# Exploring a minibinder interface with a bacterial helix-turn-helix protein

The target was a bacterial helix-turn-helix domain-containing protein.

Target sequence: MVAVTEEPSAGQDREPQNHRTIDRVTRILEEVVYNPGMTFAELSRAIDAPKSSVYGFIRGLVAAGWLYQDNTRFYIGPALHGLTLASGHLRAGSVTDADLQALHEAAGVTVFLGVQAGDDLIYVSEVGADLLAGFAARSNIRRGLLETAGGKALLAELAPEHRDAYLRRRGREENDLVDEFLTQYDDIKRTGIAQNTLHNGTRYALATVVRGPNGKAAAEVTLVGPTSRMEPRADELRALLLEHVQKWQNRATKTR

Starting binder: MKITEEEYKEILRKMFRLARDLVKEIIKNAKKPISDKEAIEIFYDLLDILTPKIVKLIKEKKS

Backbone model:
């Protein structure tokens, strides 16, 4: 009996498995960039890997916000929407850089645009961070939902079963954050505004959701700055925030 | 400066490939073995670092 050698087939090398894994993950992202709306079956045919591995990679990419799944089709996810926004290639109804700049100019404080991906808030744009050289959002775009005003606003928009499931997944170390959110919940639902303080109360944040044409929360927008500057203006800043968001939402509805 | 749809897609592609190539260098020079899961986590970390910096550079060039 002639032993069948495991000699390399044409084109295959002896790269480590973790190299092949990163190549495959990268290739999935590239395929979706150039072919938005590919299905799992289409991606599986395009990637030189077992179907179970491709499925695992896609699930991880979606969970981390690099891909977005709409029914059976995959698109570039919210973690990359900051590049889409900055490049000027936003979908109709999306918040634009010009919108955020106008809000920043009116409010005189830092503006963040964020989206939810799984259990994370992902900041996709920032305007006016010149006073916040050490502001961590510029070097780390992910936050827990309970840690931020924007995350609390988004969490309040979830259906009760999804909100409760999220809250049950929190560890014991987050109990104070859960309690703070629950204490604020009725006010968020009534006013549309969530608030937060950070850094021993020296930073203040106000946030609301931005609804897409279907009426569902698609993003959040946050005003943030020193408590001493924002808190005396809180009613003014709440009104500015809601006024600008209403304009964005009205424009998106009319252009459909 | 306006960025065409083709240029935007190419920026994404190049960012993904830069992150991929950096992960491969990290793996190559690691003192201890790096699992597939760890490699993917490093890749995600690099994308999280690169994305906001590229956004900032694009915004600065548009003025």
């Amino acid at each position: 009996m002639v032993a069948v050698t495991e000699e390399p087939s044409a084109g295959q090398d002896r790269e480590p498995q973790n190299h092949r894994t990163i190549d495959r993950v990268t290739r999935i992202l590239e395929e979706v960039v150039y072919n938005p709306g590919m299905t799992f079956a289409e991606l599986s045919r395009a990637i030189d890997a077992p179907k179970s591995s491709v499925y695992g990679f896609i699930r991880g990419l979606v969970a981390a916000g690099w891909l977005y799944q709409d029914n059976t089709r995959f698109y570039i996810g919210p973690a990359l929407h900051g590049l889409t926004l900055a490049s000027g290639h936003l979908r109709a109804g999306s918040v634009t850089d010009a919108d955020l700049q106008a809000l920043h100019e009116a409010a005189g404080v830092t503006v963040f645009l964020g989206v939810q991906a799984g259990d994370d808030l992902i900041y996709v744009s920032e305007v006016g961070a010149d006073l916040l050289a050490g502001f961590a959002a510029r070097s780390n775009i992910r936050r827990g939902l309970l840690e931020t005003a924007g995350g609390k606003a988004l969490l309040a928009e979830l259906a009760p079963e999804h909100r409760d499931a999220y809250l049950r997944r929190r560890g014991r170390e987050e109990n104070d954050l859960v309690d703070e959110f629950l204490t604020q919940y009725d006010d968020i639902k009534r006013t549309g505004i969530a608030q937060n303080t950070l850094h021993n109360g020296t930073r203040y944040a106000l946030a609301t959701v931005v609804r897409g044409p279907n009426g569902k929360a698609a993003a959040e927008v946050t005003l943030v700055g020193p408590t001493s500057r924002m808190e005396p203006r809180a009613d003014e800043l709440r009104a500015l925030l809601l006024e600008h968001v209403q304009k964005w939402q009205n424009r998106a509805t009319k252009t459909r | 400066m306006k960025i065409t749809e083709e240029e935007y897609k190419e920026i994404l592609r190049k960012m993904f490939r830069l992150a991929r190539d950096l992960v491969k260098e990290i793996i190559k020079n690691a003192k201890k073995p790096i699992s597939d899961k760890e490699a993917i986590e490093i890749f995600y970390d690099l994308l999280d670092i690169l994305t906001p910096k590229i956004v900032k550079l694009i915004k600065e060039k548009k003025s």

Nothing was tested at the bench; all structures and effects on binding are model predictions.

## Polar and nonpolar contacts along both binder helices

The first variant combined R17N and K24S, and predicted affinity fell sharply. In the starting binder's first helix, Arg17 and Lys24 formed salt bridges with the target's Glu30 and Asp23. Short, neutral replacements probably could not sustain these pairings, although the variant gave no reliable pose to inspect.

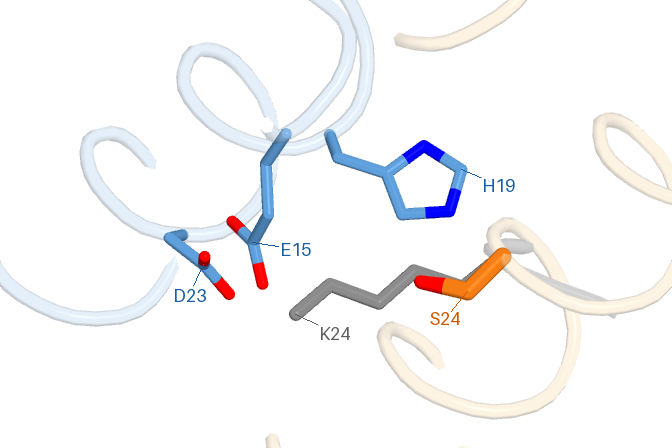
K24S overlaid on the earlier pose near target Glu15, His19 and Asp23, with old side chains gray, new ones orange and target residues blue. In every panel, a dashed line is a polar contact in that particular model; some don't hold up in repeat predictions, and the text doesn't count them.

F43L with L57Y left predicted affinity about level. In the binder's second helix, Leu43 kept phenylalanine's contacts with target Ile22 and Val25 but no longer reached Leu29. Position 57 made no lasting target contact either way. The starting design remained the current lead.

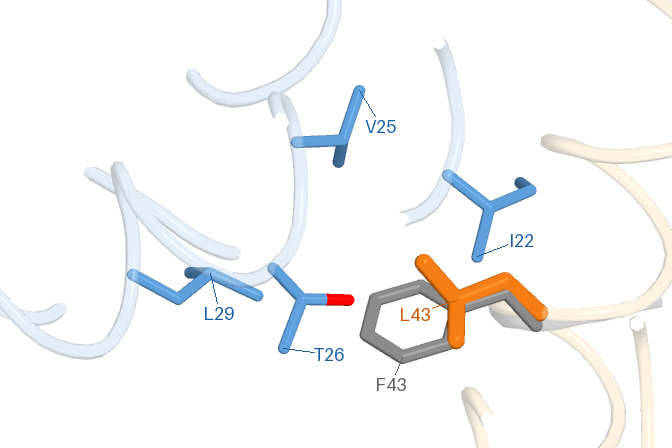
F43L beside target Ile22, Val25, Thr26 and Leu29.

A variant carrying L12E and R13Y underperformed badly in silico. Binder Leu12 had rested on target Val33, and Arg13 had lain against Glu30 and Tyr34. A carboxylate beside valine, or a lost positive charge beside glutamate, could be responsible, but the model found no convincing pose.

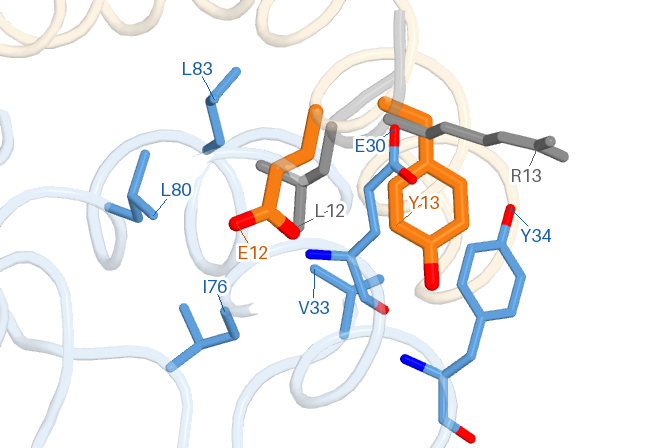
L12E and R13Y overlaid on the earlier pose near target Glu30, Val33 and Tyr34.

Pairing E6K with D36N made little difference in silico. Binder position 6 stayed clear of the target. Asn36 gave up aspartate's hydrogen bonds to target Gln17 and Thr21 while keeping the one to Asn18's backbone, suggesting some latitude here.

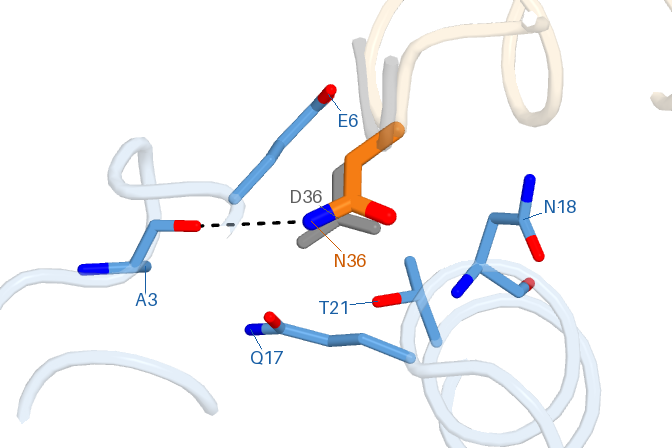
D36N near target Gln17, Asn18 and Thr21.

## The second helix and its preceding loop

Together, V23I, Y44Q and K59E were expected to hurt binding greatly. Binder Ile23 still touched target Ile22, but Gln44 retained only Trp66 from tyrosine's partners, losing Leu61 and Ala64. Glu59 lost lysine's salt bridge to target Asp97 and its hydrogen bonds to Ser125 and the Glu126 backbone. Either the lost ring or the reversed charge could have been costly.

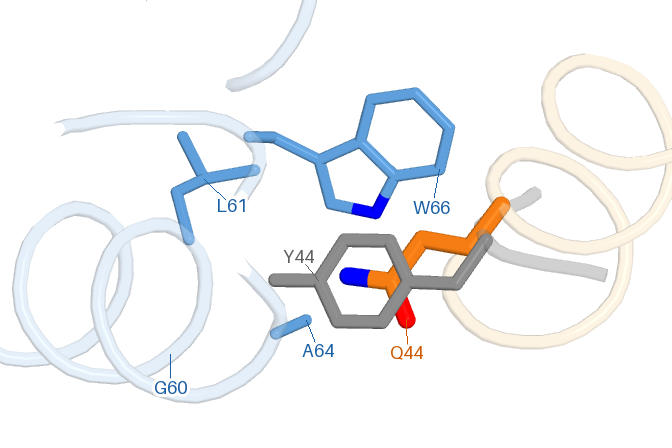
Y44Q beside target Leu61, Ala64 and Trp66.

With I34L and T51I, predicted affinity rose, and this variant became the current lead. Binder loop residue 34 kept its backbone hydrogen bond to target Asn18. Where Thr51 had touched only target Leu83, Ile51 also reached Trp66, Leu80 and Asn140. A larger, nonpolar side chain plausibly suited this mostly hydrophobic patch, though neither change was tested alone. Binder Tyr44's hydrogen bond to the target's Leu61 backbone disappeared.

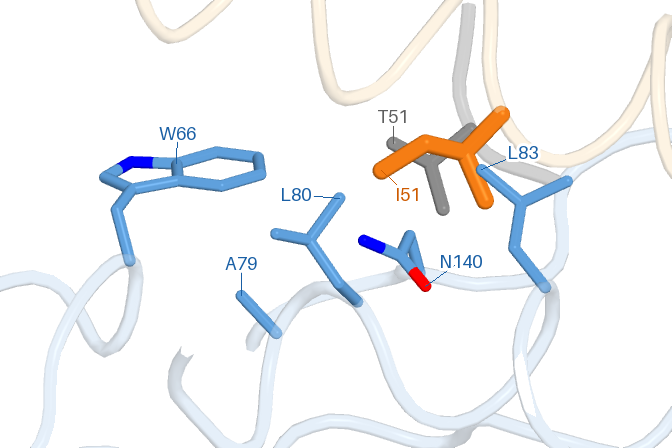
T51I among target Trp66, Leu80, Leu83 and Asn140.

K37E and F43L performed about as well in silico as the current lead, which was retained. Binder position 37 had no stable target partner. Leu43 only grazed target Ile22, Val25 and Thr26, again suggesting that phenylalanine's full reach was dispensable.

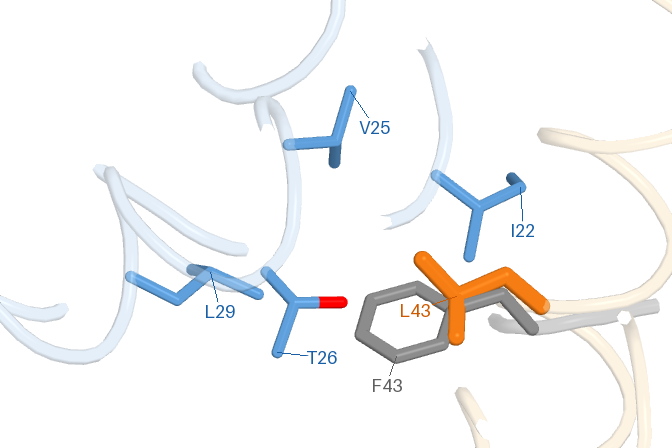
F43L near target Ile22, Val25 and Thr26.

## The binder's hydrophobic face

Predicted affinity fell steeply with F16S, R20A and L47E. Binder Phe16 had covered target Leu29, Val33 and Leu80; Arg20 had stretched along Ile22, Asp23 and Thr26; and Leu47 had met Trp66. Trimming the first two and charging the third probably undermined the packing, but no dependable pose emerged.

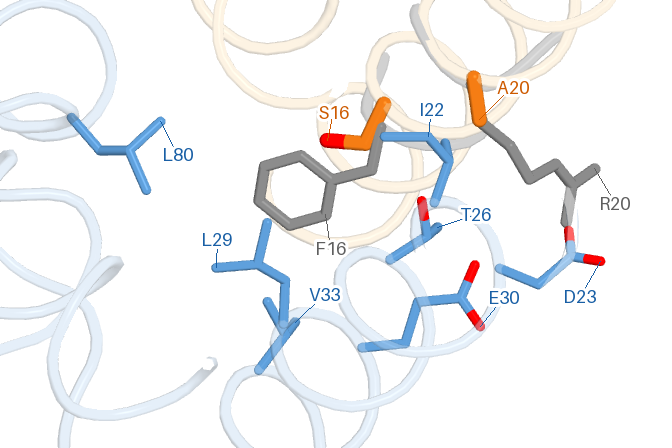
F16S and R20A overlaid on the earlier pose near target Ile22, Thr26, Leu29, Val33 and Leu80.

The combination of T4V, L12E and F43Y also underperformed by a wide margin in silico, and its placement was uncertain. Binder Thr4 had merely brushed target His89, while Tyr43 added a hydroxyl where phenylalanine had faced Ile22, Val25 and Leu29. L12E had now appeared in two heavy losses, making a charge beside target Val33 a suspect, though it was never isolated.

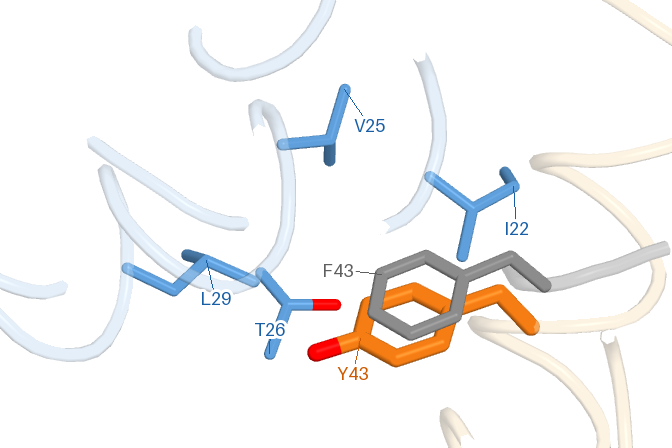
F43Y overlaid on the earlier pose beside target Ile22, Val25 and Leu29.

A39V, F43V and Y44F were jointly expected to hurt binding. Binder Val39 added a contact with target Asn18, and Phe44 preserved tyrosine's packing against Leu61, Ala64 and Trp66. Val43, however, reached only Ile22. Valine may have been too short where leucine had been tolerated.

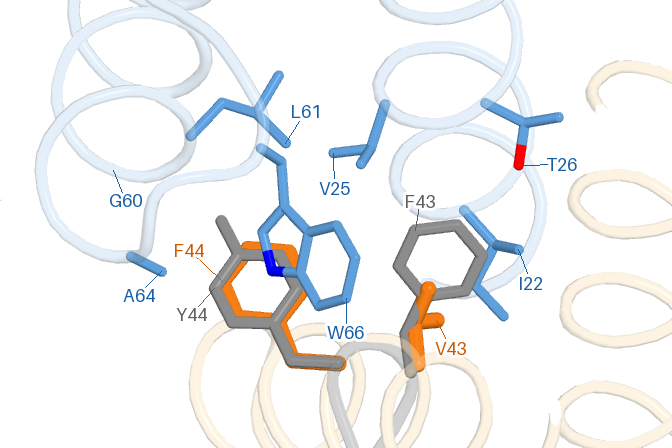
F43V and Y44F near target Ile22, Val25, Leu61, Ala64 and Trp66.

## The outer ends of the interface

Predicted affinity held steady with E10S, K24R and I54V, so the current lead stayed. Binder Ser10 lost glutamate's hydrogen bond to target Tyr34. Arg24 preserved lysine's salt bridges to target Glu15 and Asp23, and Val54 still met Leu83. Keeping the charge at 24 and the nonpolar character at 54 apparently sufficed.

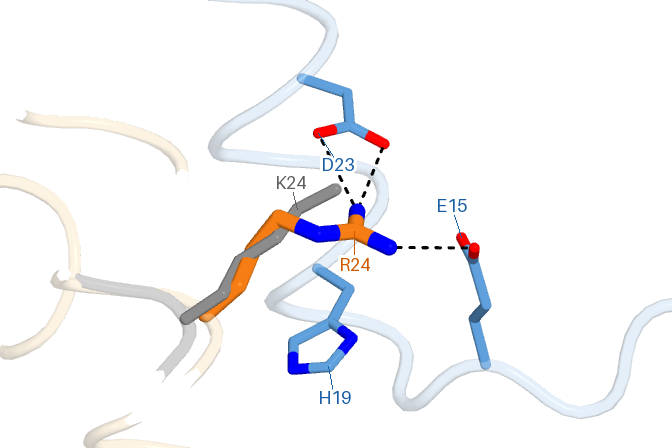
K24R beside target Glu15, His19 and Asp23.

The variant with Y8F, M15F and V55K outperformed the current lead in silico and replaced it. Binder Phe8 lost tyrosine's hydrogen bond to target Thr84 but still lay against Leu83, Thr84, Ser87 and His89. Phe15 extended methionine's contact with target Leu83 to include Leu80. Lys55 leaned on target Gly82 and Leu83 and, unlike valine, hydrogen-bonded to the Val124 backbone.

Nearby, binder Tyr44 gained hydrogen bonds to the backbone of target Gly60 and Leu61, while Ile51 lost touch with Leu80. Broader packing and new polar contacts may both have contributed, but no single change could be credited.

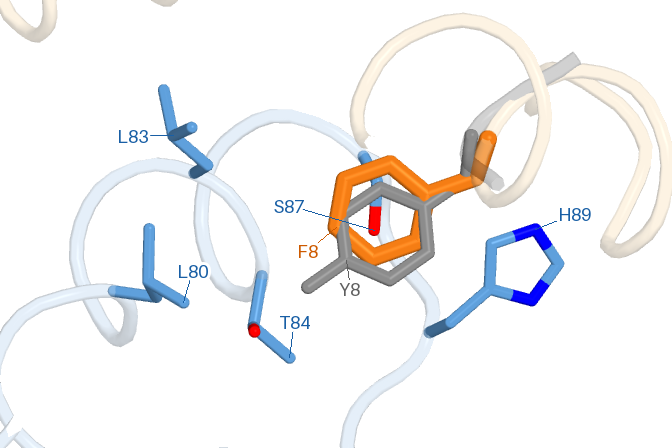
Y8F beside target Leu83, Thr84, Ser87 and His89.

## Ring placement and neighboring contacts

F8S and I40Y brought a large fall in predicted affinity. Binder Ser8 traded the ring's broad packing for a hydrogen bond to the target's Leu83 backbone, and the binder's N-terminal loop lost contacts with Ser87, Gly88 and His89. Tyr40 kept target Thr21 but lost isoleucine's contacts with Val25 and Phe57. One replacement was probably too small, and the other poorly shaped.

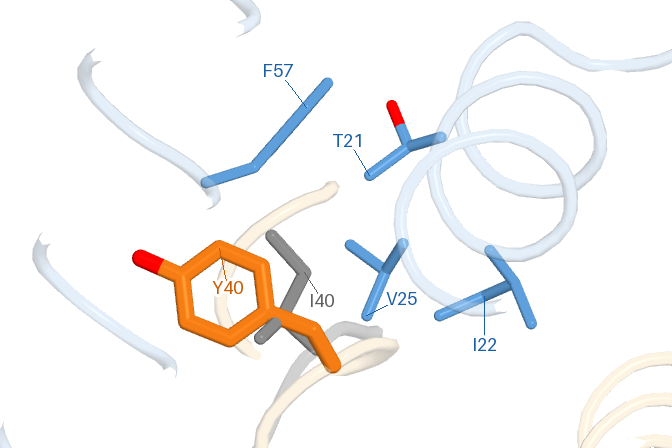
I40Y near target Thr21, Val25 and Phe57.

Combining L47F with I49V was expected to hurt binding considerably. Binder Phe47 kept target Trp66 and added Leu29, while position 49 stayed off the interface. Elsewhere, binder Phe15 lost target Leu83 and Ile40 lost Val25. The ring may have crowded its neighbors, but the contacts did not clearly account for so large a drop.

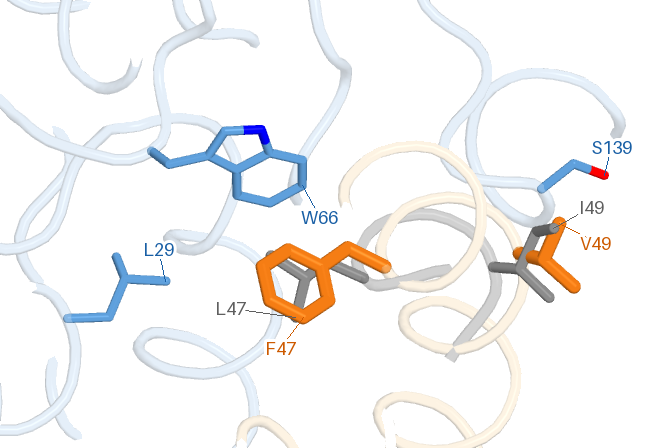
L47F and I49V with target Leu29, Trp66 and Ser139.

E10K plus K55Y underperformed markedly in silico. Binder Lys10 lost the hydrogen bond to target Tyr34, as Ser10 had without evident cost. Tyr55 gave up target Leu83 and Val124 but reached Ala86 and Phe135 and hydrogen-bonded to Ser125 and the Glu126 backbone. Meanwhile, binder Phe15 lost target Leu83, and Tyr44 lost its hydrogen bonds. The new contacts may have come at the expense of the wider fit.

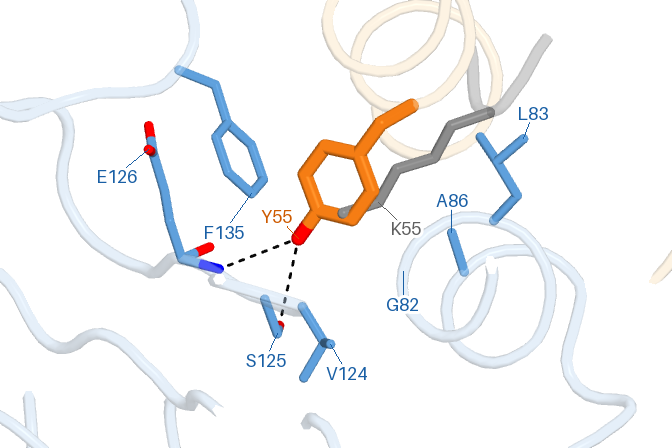
K55Y among target Gly82, Ala86, Val124, Ser125, Glu126 and Phe135.

With F15L, R17Q and I27A, predicted affinity fell. Binder Leu15 barely reached target Leu80 and Leu83, Gln17 replaced the salt bridge to Glu30 with a hydrogen bond, and Ala27 only skimmed Asn18 and His19. Each change loosened an existing contact, so the cost may have been shared.

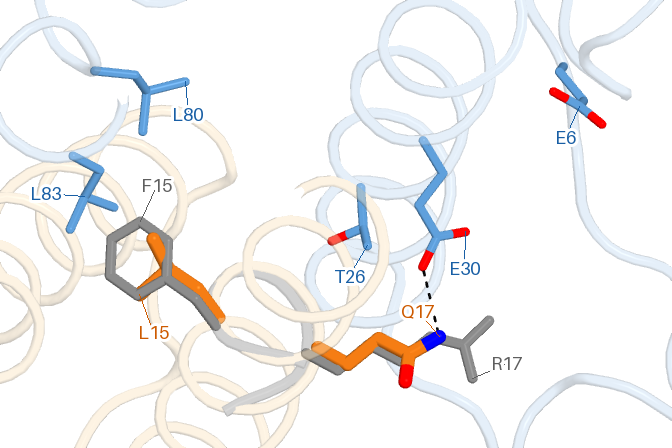
F15L and R17Q near target Glu30, Leu80 and Leu83.

## The whole interface

The best design carried Y8F, M15F, I34L, T51I and V55K. It far outperformed the starting binder in silico, and its interface was modelled with confidence.

Final binder: MKITEEEFKEILRKFFRLARDLVKEIIKNAKKPLSDKEAIEIFYDLLDILIPKIKKLIKEKKS

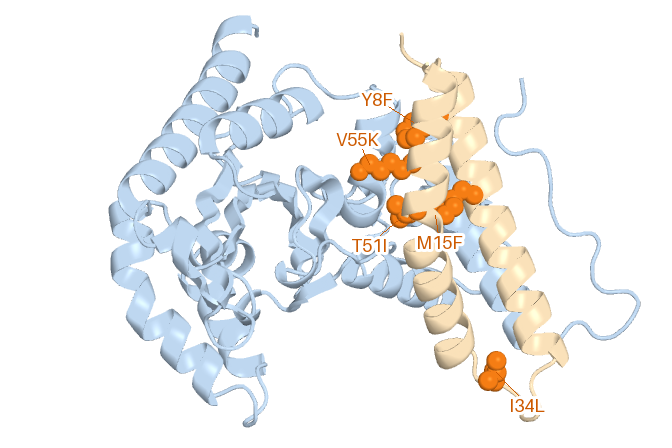
The final complex, with the target pale blue, the binder pale orange and side chains that differ from the start as orange spheres.

The predictions favored a continuous nonpolar binder face, although grouped changes left individual contributions uncertain. Rings at binder positions 8, 15 and 16, with leucine at 12 and isoleucine at 51, covered the target's Leu29, Val33, Leu80 and Leu83. Binder Tyr44 and Leu47 met target Trp66, while Ile40 and Phe43 met Val25. Leucine was also tolerated at 43.

Around that face, the predictions favored positive binder side chains at 17, 24 and 59, opposite target Glu30, Glu15/Asp23 and Asp97. The best design also kept arginine at 13 and 20, and its Lys55 reached the target's Val124 backbone.

They argued against acidic residues at binder positions 12, 47 and 59, serine in place of the rings at 8 and 16, and new rings at 40, 47 or 55. Extra contacts at one position were a poor guide when the surrounding fit loosened.